# Design review: a minibinder for a Nocardia oxidoreductase

The starting design is an 84-residue helical minibinder that lies across a deazaflavin-dependent oxidoreductase of the nitroreductase family, from Nocardia.

Target sequence: MSTGYETPGFGASAVLMALRLPTGLGRTVGELRYTARNSGRHIAFPVMFVKAGDRVIIRVGKSATKVWWRNFRSPHPASIRVGGHWLSGPARTVWPGTVEFEEAHALYERAHPRFPVFPEDPYVVIDAEPGSA

Starting binder: MPLTNEERIARQRRLERRARRRARRLRRRLGGRVSPSQIVMRAMLRLHASLDDPFDRALVTSMAVQYLRGDPSSSAAAAAWIAA

Predicted complex (target, then binder):
């Protein structure tokens, strides 16, 4: 099955196929990977993102219905495949009401001005290593 | 002028309706020959390719990502998505 990372499951394989199409999907979609805290399982799924320097910013849409981002309530290692390259570093939740939230929100809004906004939704930010492309 | 959140939601819903209509047309032509999941993904990709506005294209991309994060291999889930 895997050598430290799971072989992509059927859904993740569909993501890989979609990212290969000449439609521009891969420009704003990355494959997020991390080890789940509770189970130790290697997790992989697609996310929309914005890259700002050494930071990769992911909005957690409809956060109350999802559990994945809870792994990052405190810093936790994650990787994301972007444009054929892996970026890795600690990922952490950025909560509404903080200065960093306002910065992440502004960057995400500039990149995706038409996405609906849900005021309770936090961001997950990966502090990628410099030169880790 | 930036769109209000209400306008953003309405725009996303309009694009979702367009994708579902494309899927229903494709199902009429290709049902029985290709899986419901393939119909859903083809409909989204064709809509994505038909749009000139990069921000609308991003909304369709987001719809595809949400579908792929579910159970995209399930024929029942795909059929429900088409019917919604």
């Amino acid at each position: 099955m895997s050598t430290g990372y799971e072989t992509p499951g059927f859904g993740a394989s569909a993501v890989l196929m979609a990212l290969r199409l000449p439609t521009g999907l891969g420009r704003t979609v990355g494959e997020l990977r991390y080890t789940a805290r509770n189970s130790g399982r290697h997790i992989a799924f697609p996310v929309m993102f914005v890259k700002a320097g050494d930071r990769v910013i992911i909005r957690v849409g409809k956060s109350a219905t999802k559990v994945w981002w809870r792994n990052f309530r405190s810093p936790h290692p994650a990787s994301i495949r972007v444009g054929g390259h892996w970026l890795s570093g600690p990922a952490r939740t950025v909560w509404p009401g903080t200065v960093e939230f306002e910065e992440a929100h502004a960057l995400y809004e500039r990149a995706h001005p038409r996405f609906p906004v849900f005021p309770e939704d936090p961001y997950v930010v990966i502090d990628a290593e410099p030169g880790s492309a | 002028m930036p769109l209000t959140n209400e306008e953003r939601i309405a725009r996303q819903r309009r694009l979702e309706r367009r994708a579902r209509r494309r899927a229903r047309r494709l199902r009429r032509r290709l049902g029985g020959r290709v899986s419901p999941s393939q119909i859903v993904m083809r409909a989204m990709l064709r809509l994505h390719a038909s749009l000139d506005d990069p921000f609308d294209r991003a909304l369709v991309t987001s719809m595809a990502v949400q579908y792929l994060r579910g159970d995209p291999s399930s024929s029942a889930a795909a059929a429900a998505w088409i019917a919604a």

The binder's first helix rests on the target loop from P113 to V117. Its third helix runs from that loop to a mostly nonpolar patch around the target's L25, V29 and F45 to M48. Between the second and third helices, binder D53 reaches target R114.

All structures and outcomes here are computed, with no assay behind them. Each mutant is made from the best design so far, the baseline, and its swaps carry forward only if it takes over that role.

## 1. Positions 45 and 56

The binder's swaps are L to H at position 45, which grazes target L25, and D to W at position 56, which forms a salt bridge with target R114. Together they are predicted to impair binding severely. No reliable pose emerges. Tryptophan cannot supply the lost charge, but either swap could be responsible.

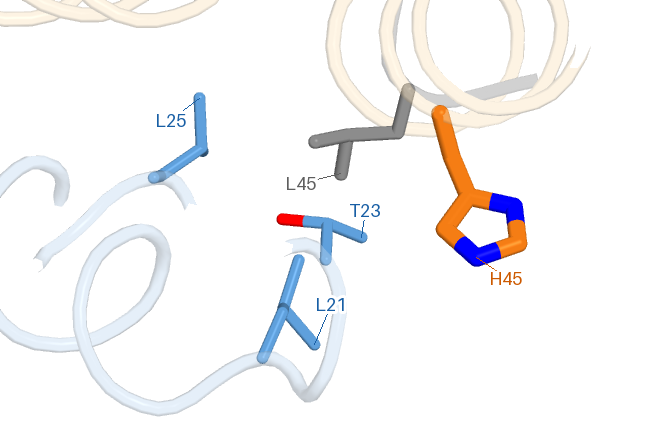
Binder L to H at position 45, overlaid on the baseline pose near target L21, T23 and L25, with the old side chain gray, the new one orange and target residues blue. Dashes in these pictures mark polar contacts in a single prediction; the text counts only contacts that most of the models share.

## 2. Position 53

The binder is changed from D to Q at position 53, another salt-bridge partner of target R114. A large loss of binding is predicted, and the binder has no dependable placement. Glutamine is longer and neutral, so this pose probably relies on the charge pairing or on how aspartate shapes the loop.

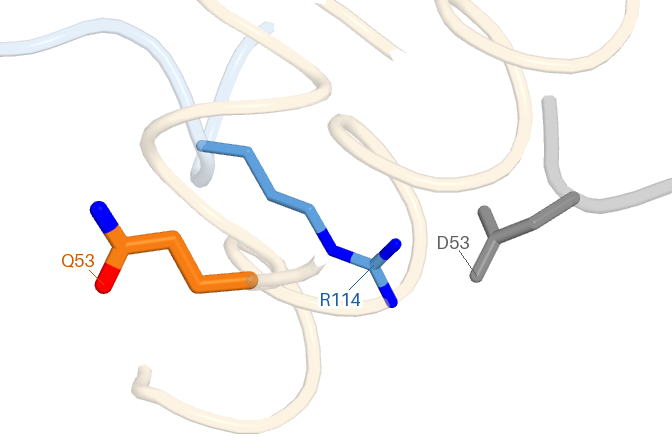
Binder D to Q at position 53, overlaid on the baseline pose beside target R114.

## 3. Positions 45, 72 and 73

This mutant has L to E at position 45, P to G at position 72 and S to G at position 73. Binder L45 and S73 only brush target L25 and F10, respectively, and P72 has no lasting contact. The computed effect is strongly unfavorable, with no trustworthy pose. A charge near a nonpolar surface and a floppier loop are both plausible costs.

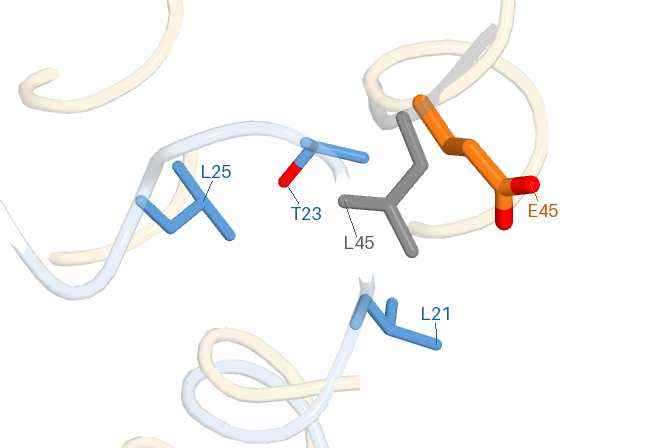
Binder L to E at position 45, overlaid on the baseline pose near target L21, T23 and L25.

## 4. Positions 58 and 59

The swaps are A to G at position 58 and L to I at position 59. Both original residues lie against target F115, and binder L59 also meets target R114. One would expect this mutant to bind more weakly than the baseline.

Binder G58 hardly reaches the target, I59 keeps only target R114, and binder T61 leaves target M48. Poorer cover of the target's F115 ring is a likely cause, though both new residues are also less suited to a helix.

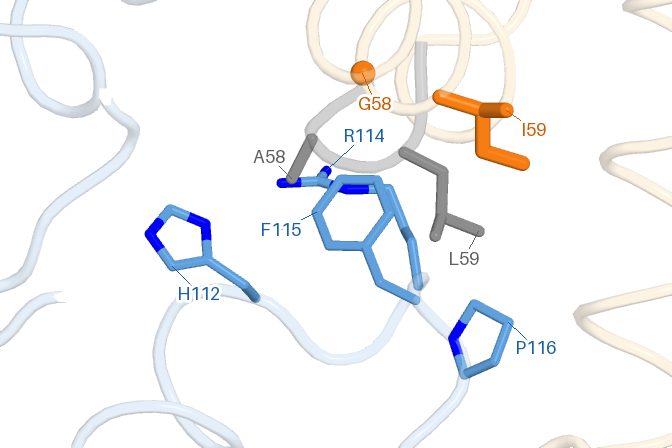
Binder A to G at position 58 and L to I at position 59, with target H112, R114, F115 and P116.

## 5. Positions 5, 8 and 45

Here the binder takes N to Q at position 5, R to V at position 8 and L to M at position 45, beside target L25. Binder N5 hydrogen-bonds to the target's V117 backbone, while R8 pairs with target E109 and bonds to the P113 and F115 backbone. The swaps are predicted to impair binding greatly. The pose is unresolved, and although these polar links are at risk, no single swap can be blamed.

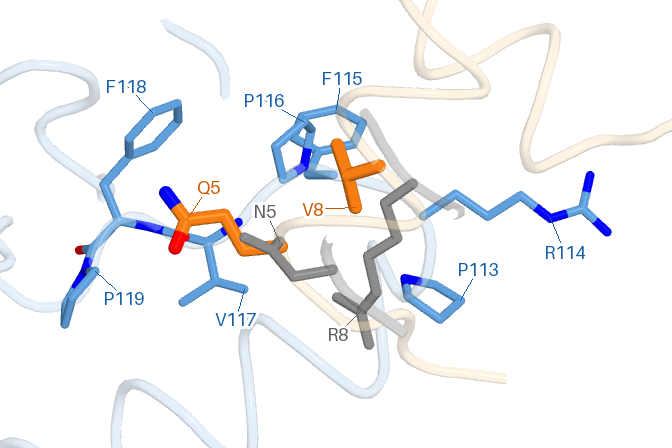
Binder R to V at position 8 and N to Q at position 5, overlaid on the baseline pose along target P113 to P119.

## 6. Positions 55, 69 and 82

The binder receives F to E at position 55, R to F at position 69 and I to A at position 82. Its F55 rests on target P113 and R114, its R69 meets target F45 near the like-charged K66, and its I82 makes no regular contact. The prediction is essentially no net change in binding, so the baseline stays.

In a shifted pose, binder F69 covers target G11, A12, V15, F45 and P46, while E55 keeps only target R114. The first helix loses some contacts, so gains and losses may cancel.

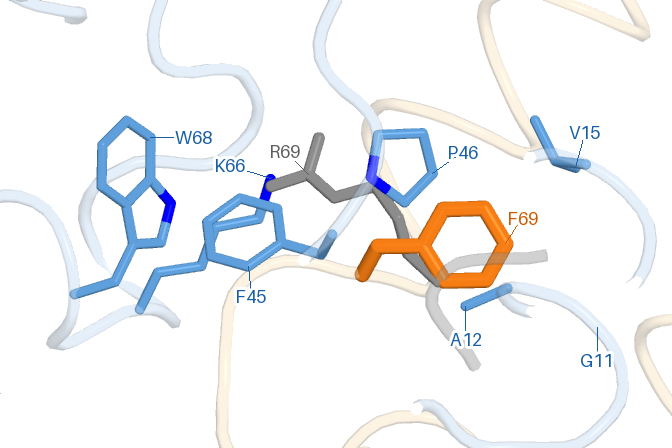
Binder R to F at position 69, among target G11, A12, V15, F45, P46, K66 and W68.

## 7. Positions 5, 8 and 55

This mutant combines N to R at position 5, R to K at position 8 and F to E at position 55, all facing the target's P113 to V117 loop. The modelled effect is highly unfavorable, and no convincing pose forms. Binder E55 is tolerated in mutant 6, which casts suspicion on the first-helix pair without settling the matter.

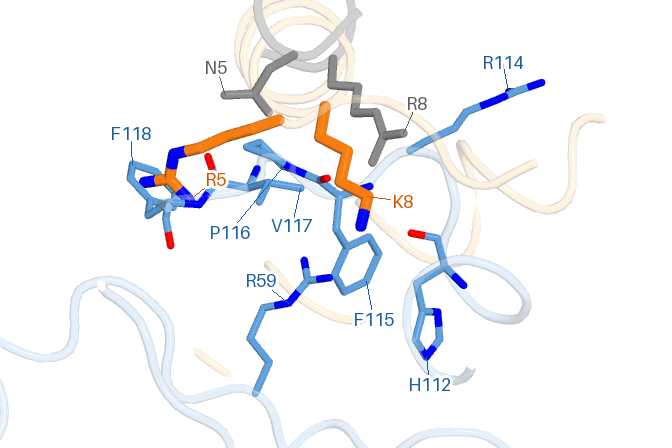
Binder R to K at position 8 and N to R at position 5, overlaid on the baseline pose near target R59, H112 and R114 to F118.

## 8. Positions 5, 56 and 59

The swaps are N to L at position 5, D to E at position 56 and L to W at position 59. The old residues contact target P116 and V117, R114, and R114 and F115, respectively. Much weaker binding is expected, and the placement is uncertain. Leucine's side chain cannot hydrogen-bond and tryptophan may crowd the target loop, but these effects cannot be separated.

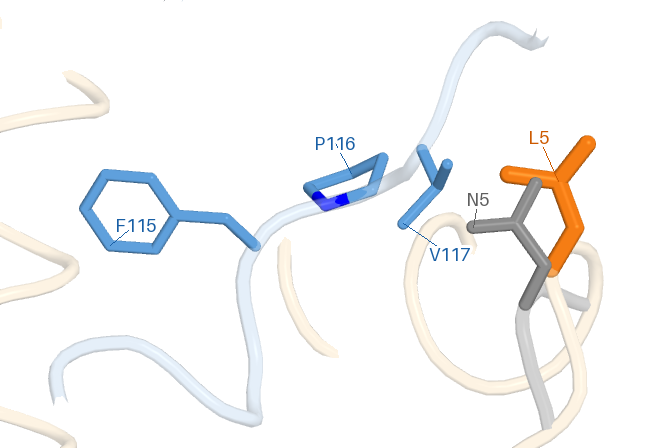
Binder N to L at position 5, overlaid on the baseline pose beside target F115, P116 and V117.

## 9. Positions 9, 59 and 69

The binder takes I to L at position 9, on target P116; L to K at position 59, on target R114 and F115; and R to K at position 69, near target F45 and K66. These swaps are predicted to impair binding sharply, leaving no credible pose. Binder K59 may be costly because it brings positive charge toward target R114, while K69 retains the existing like-charge pairing.

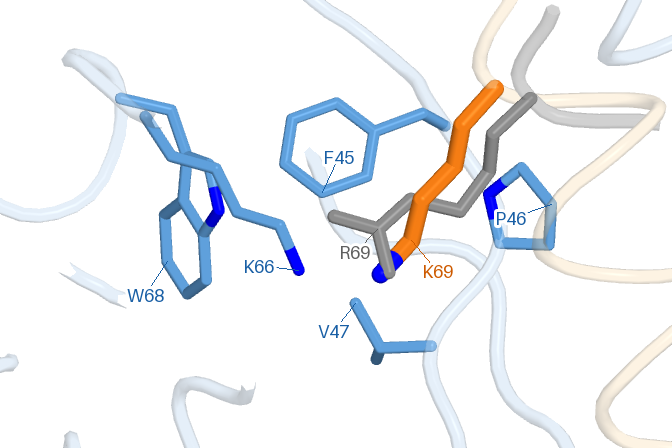
Binder R to K at position 69, with target F45, P46, V47, K66 and W68.

## 10. Positions 8, 61 and 62

The binder is changed by R to K at position 8, T to E at position 61 and S to T at position 62. Its R8 bridges to target E109, T61 touches target L25 and M48, and S62 touches target M48 and F115. A major predicted impairment follows, without a reliable pose. Burying glutamate against nonpolar side chains is one possible cause among the three.

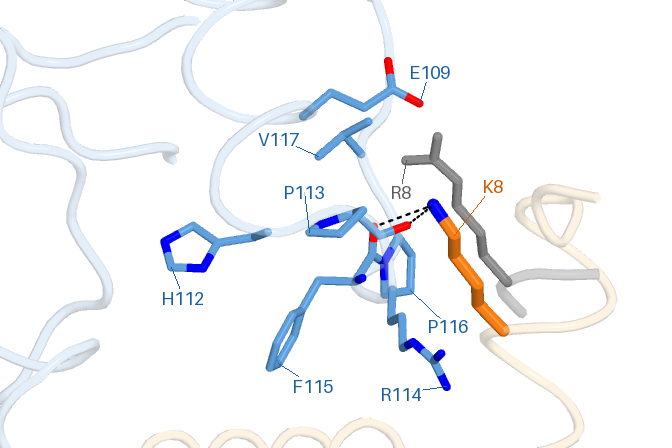
Binder R to K at position 8, with target E109 and H112 to V117.

## 11. Position 59

The sole swap is L to M at position 59, where the binder's leucine meets target R114 and F115. It is computed to be unfavorable.

Methionine keeps only target F115. The pose moves, separating binder T61 from target L25 and M48, and binder V65 from target V29. Leucine's shape seems to help seat the whole third helix.

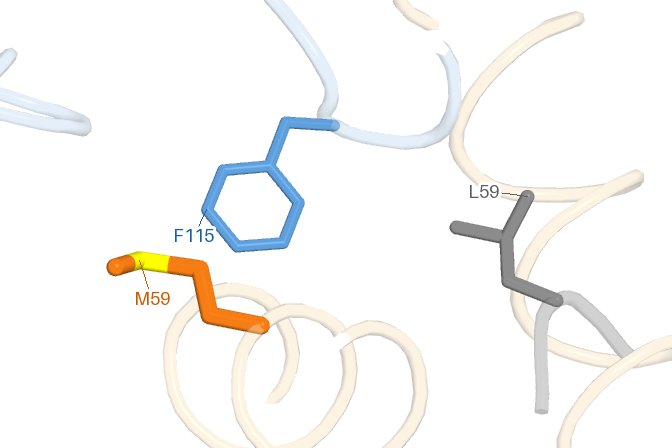
Binder L to M at position 59 beside target F115, with the old binder overlaid on the new pose.

## 12. Position 68

This mutant has L to I at position 68, where the binder touches target V15. One would expect it to bind more tightly, and it becomes the baseline.

Isoleucine keeps target V15 and adds A12 and P46. In this pose, branching nearer the backbone probably fills the space between the target's helix and strand better.

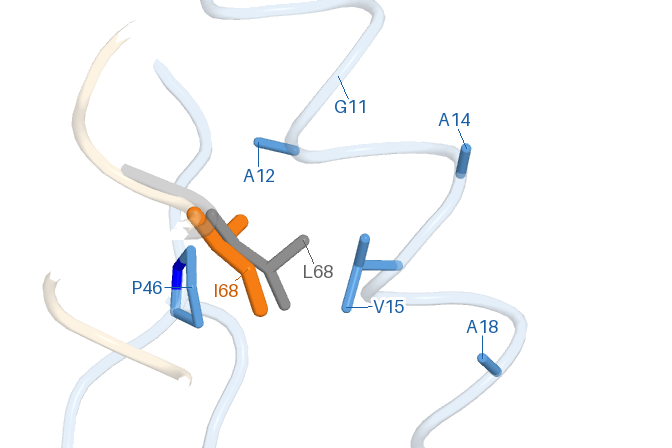
Binder L to I at position 68, with target G11, A12, A14, V15, A18 and P46.

## 13. Position 45

The swap is L to V at position 45, which makes only glancing contact with target L25. It is predicted to impair binding heavily, and no dependable pose remains. So faint a contact does not explain the result. Valine, being shorter and a poorer helix former, may unsettle the binder itself.

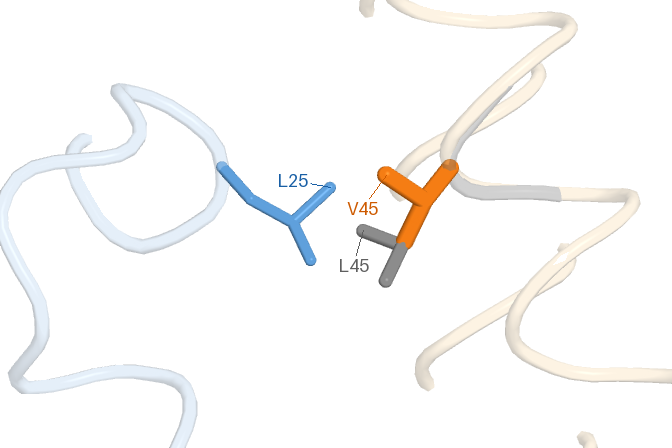
Binder L to V at position 45, overlaid on the baseline pose near target L25.

## 14. Positions 8 and 73

The binder is changed by R to K at position 8, which bonds to target E109, P113 and F115, and S to D at position 73, which has no persistent contact. Predicted binding falls, and the baseline stands.

Binder K8 still lies along the loop and bonds to target P113, but loses the E109 bridge and the F115 hydrogen bond. The pose shifts, and binder D53 parts from target R114. These losses may outweigh new contacts at binder V65 and Q66, although D73 could also contribute.

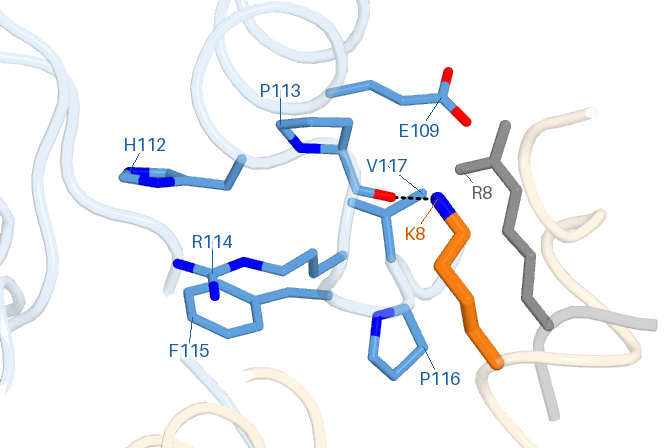
Binder R to K at position 8, with target E109 and H112 to V117.

## 15. Position 59

The swap is L to F at position 59, against target R114 and F115. The modelled effect is unfavorable.

The new ring only skims target F115, and a contact gained between binder N5 and target P116 does not compensate. As with methionine, being hydrophobic appears insufficient without leucine's fit.

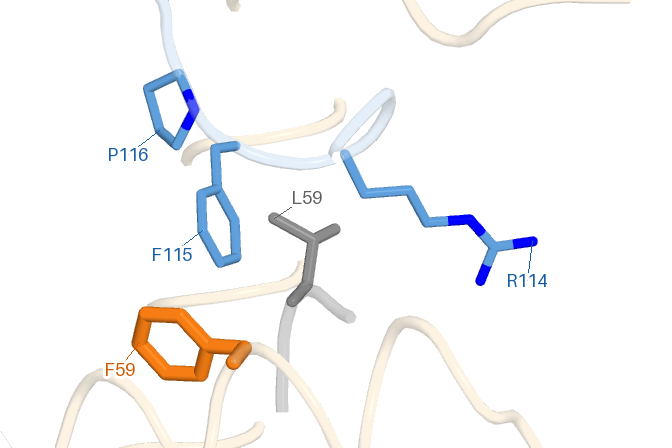
Binder L to F at position 59, with target R114, F115 and P116.

## 16. Positions 9, 66 and 69

This mutant carries I to V at position 9, Q to E at position 66 and R to E at position 69. Binder I9 rests on target P116, Q66 has no consistent partner, and R69 touches target F45 and P46 close to K66. Tighter binding is expected, and all three swaps enter the baseline.

Binder E66 forms salt bridges with target R59 and K62. Binder E69 bridges to target R59 and K66 and hydrogen-bonds to target W68 and the G61 backbone. The pose shifts, bringing binder V9 onto target F118, L45 onto target V15 and H48 onto target L19. Replacing repulsion with attraction at this basic patch is the likeliest explanation, though no swap is tested alone.

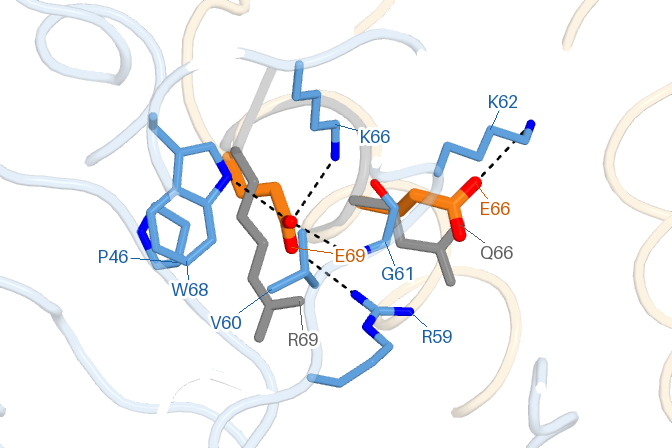
Binder R to E at position 69 and Q to E at position 66, with target P46, R59 to K62, K66 and W68, and the old binder overlaid on the new pose.

## 17. Positions 45 and 68

The swaps are L to M at position 45, which now touches target V15 and L19, and I to L at position 68, now on target L16 and P46. Together they are predicted to improve binding, and the mutant becomes the baseline.

Binder M45 keeps only target V15, while L68 adds target P8. Binder V9 gains target P116, and E69 gains packing with target V60 and W68. The contrast with mutant 12 suggests that the better shape at position 68 depends on the pose, but M45 may share the credit.

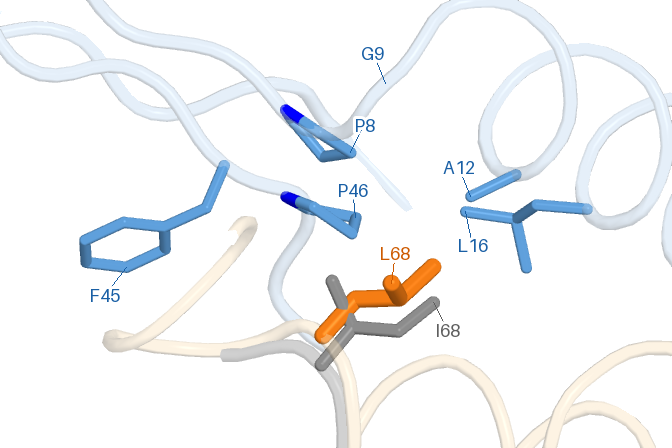
Binder I to L at position 68, with target P8, G9, A12, L16, F45 and P46.

## 18. Positions 8 and 58

The binder is changed by R to I at position 8, the partner of target E109 and the loop backbone, and A to S at position 58, on target F115. No appreciable change in binding is predicted, and neither swap is kept.

Binder I8 loses the polar bonds but still lies on target R114 to P116, and S58 stays on target F115. The pose adjusts, and binder L68 gains target V15. With the glutamates in place, packing may be enough at position 8.

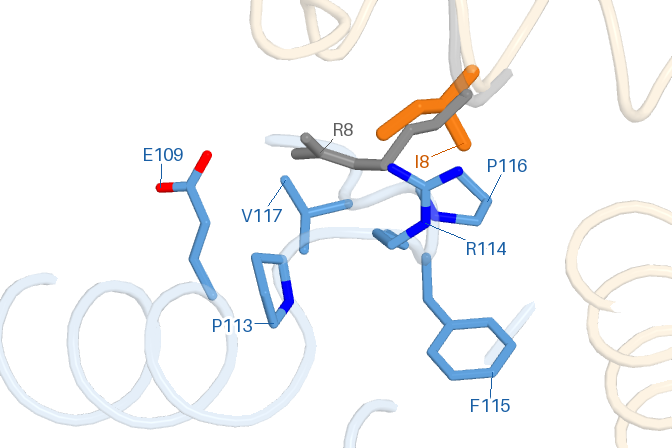
Binder R to I at position 8, with target E109 and P113 to V117.

## What this target wants

The best design is mutant 17, which has a confidently modelled interface and is predicted to bind far better than the start. It differs by V9, M45, E66 and E69.

Final binder: MPLTNEERVARQRRLERRARRRARRLRRRLGGRVSPSQIVMRAMMRLHASLDDPFDRALVTSMAVEYLEGDPSSSAAAAAWIAA

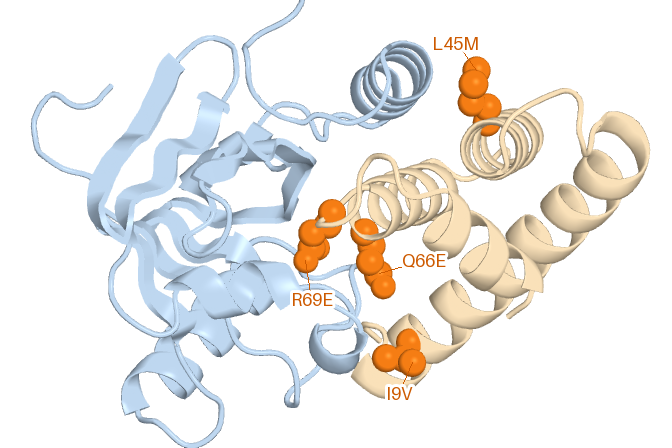
The final complex, with the target pale blue, the binder pale orange and side chains that differ from the start as orange spheres.

The predictions favor acidic residues at binder positions 66 and 69, facing the target's basic patch around K62 and K66. Next to them, they favor aliphatic packing: binder V65 on target V29 and P46 to M48, and leucine or isoleucine at binder position 68, according to pose. Binder position 45 does best with leucine or, in the final setting, methionine.

At the target's R114 to F118 loop, the preferred arrangement is binder L59 against target F115, with N5, R8 and V9 along the first helix. Isoleucine at position 8 is tolerated alongside S58 in the final design, whereas every mutant with lysine there or a replacement for N5 fares worse, always in combination with other swaps.

The swaps to avoid on their own evidence are methionine or phenylalanine at binder position 59, valine at 45 and glutamine at 53. The D53 result belongs to the starting pose, since its salt bridge is absent from the final interface.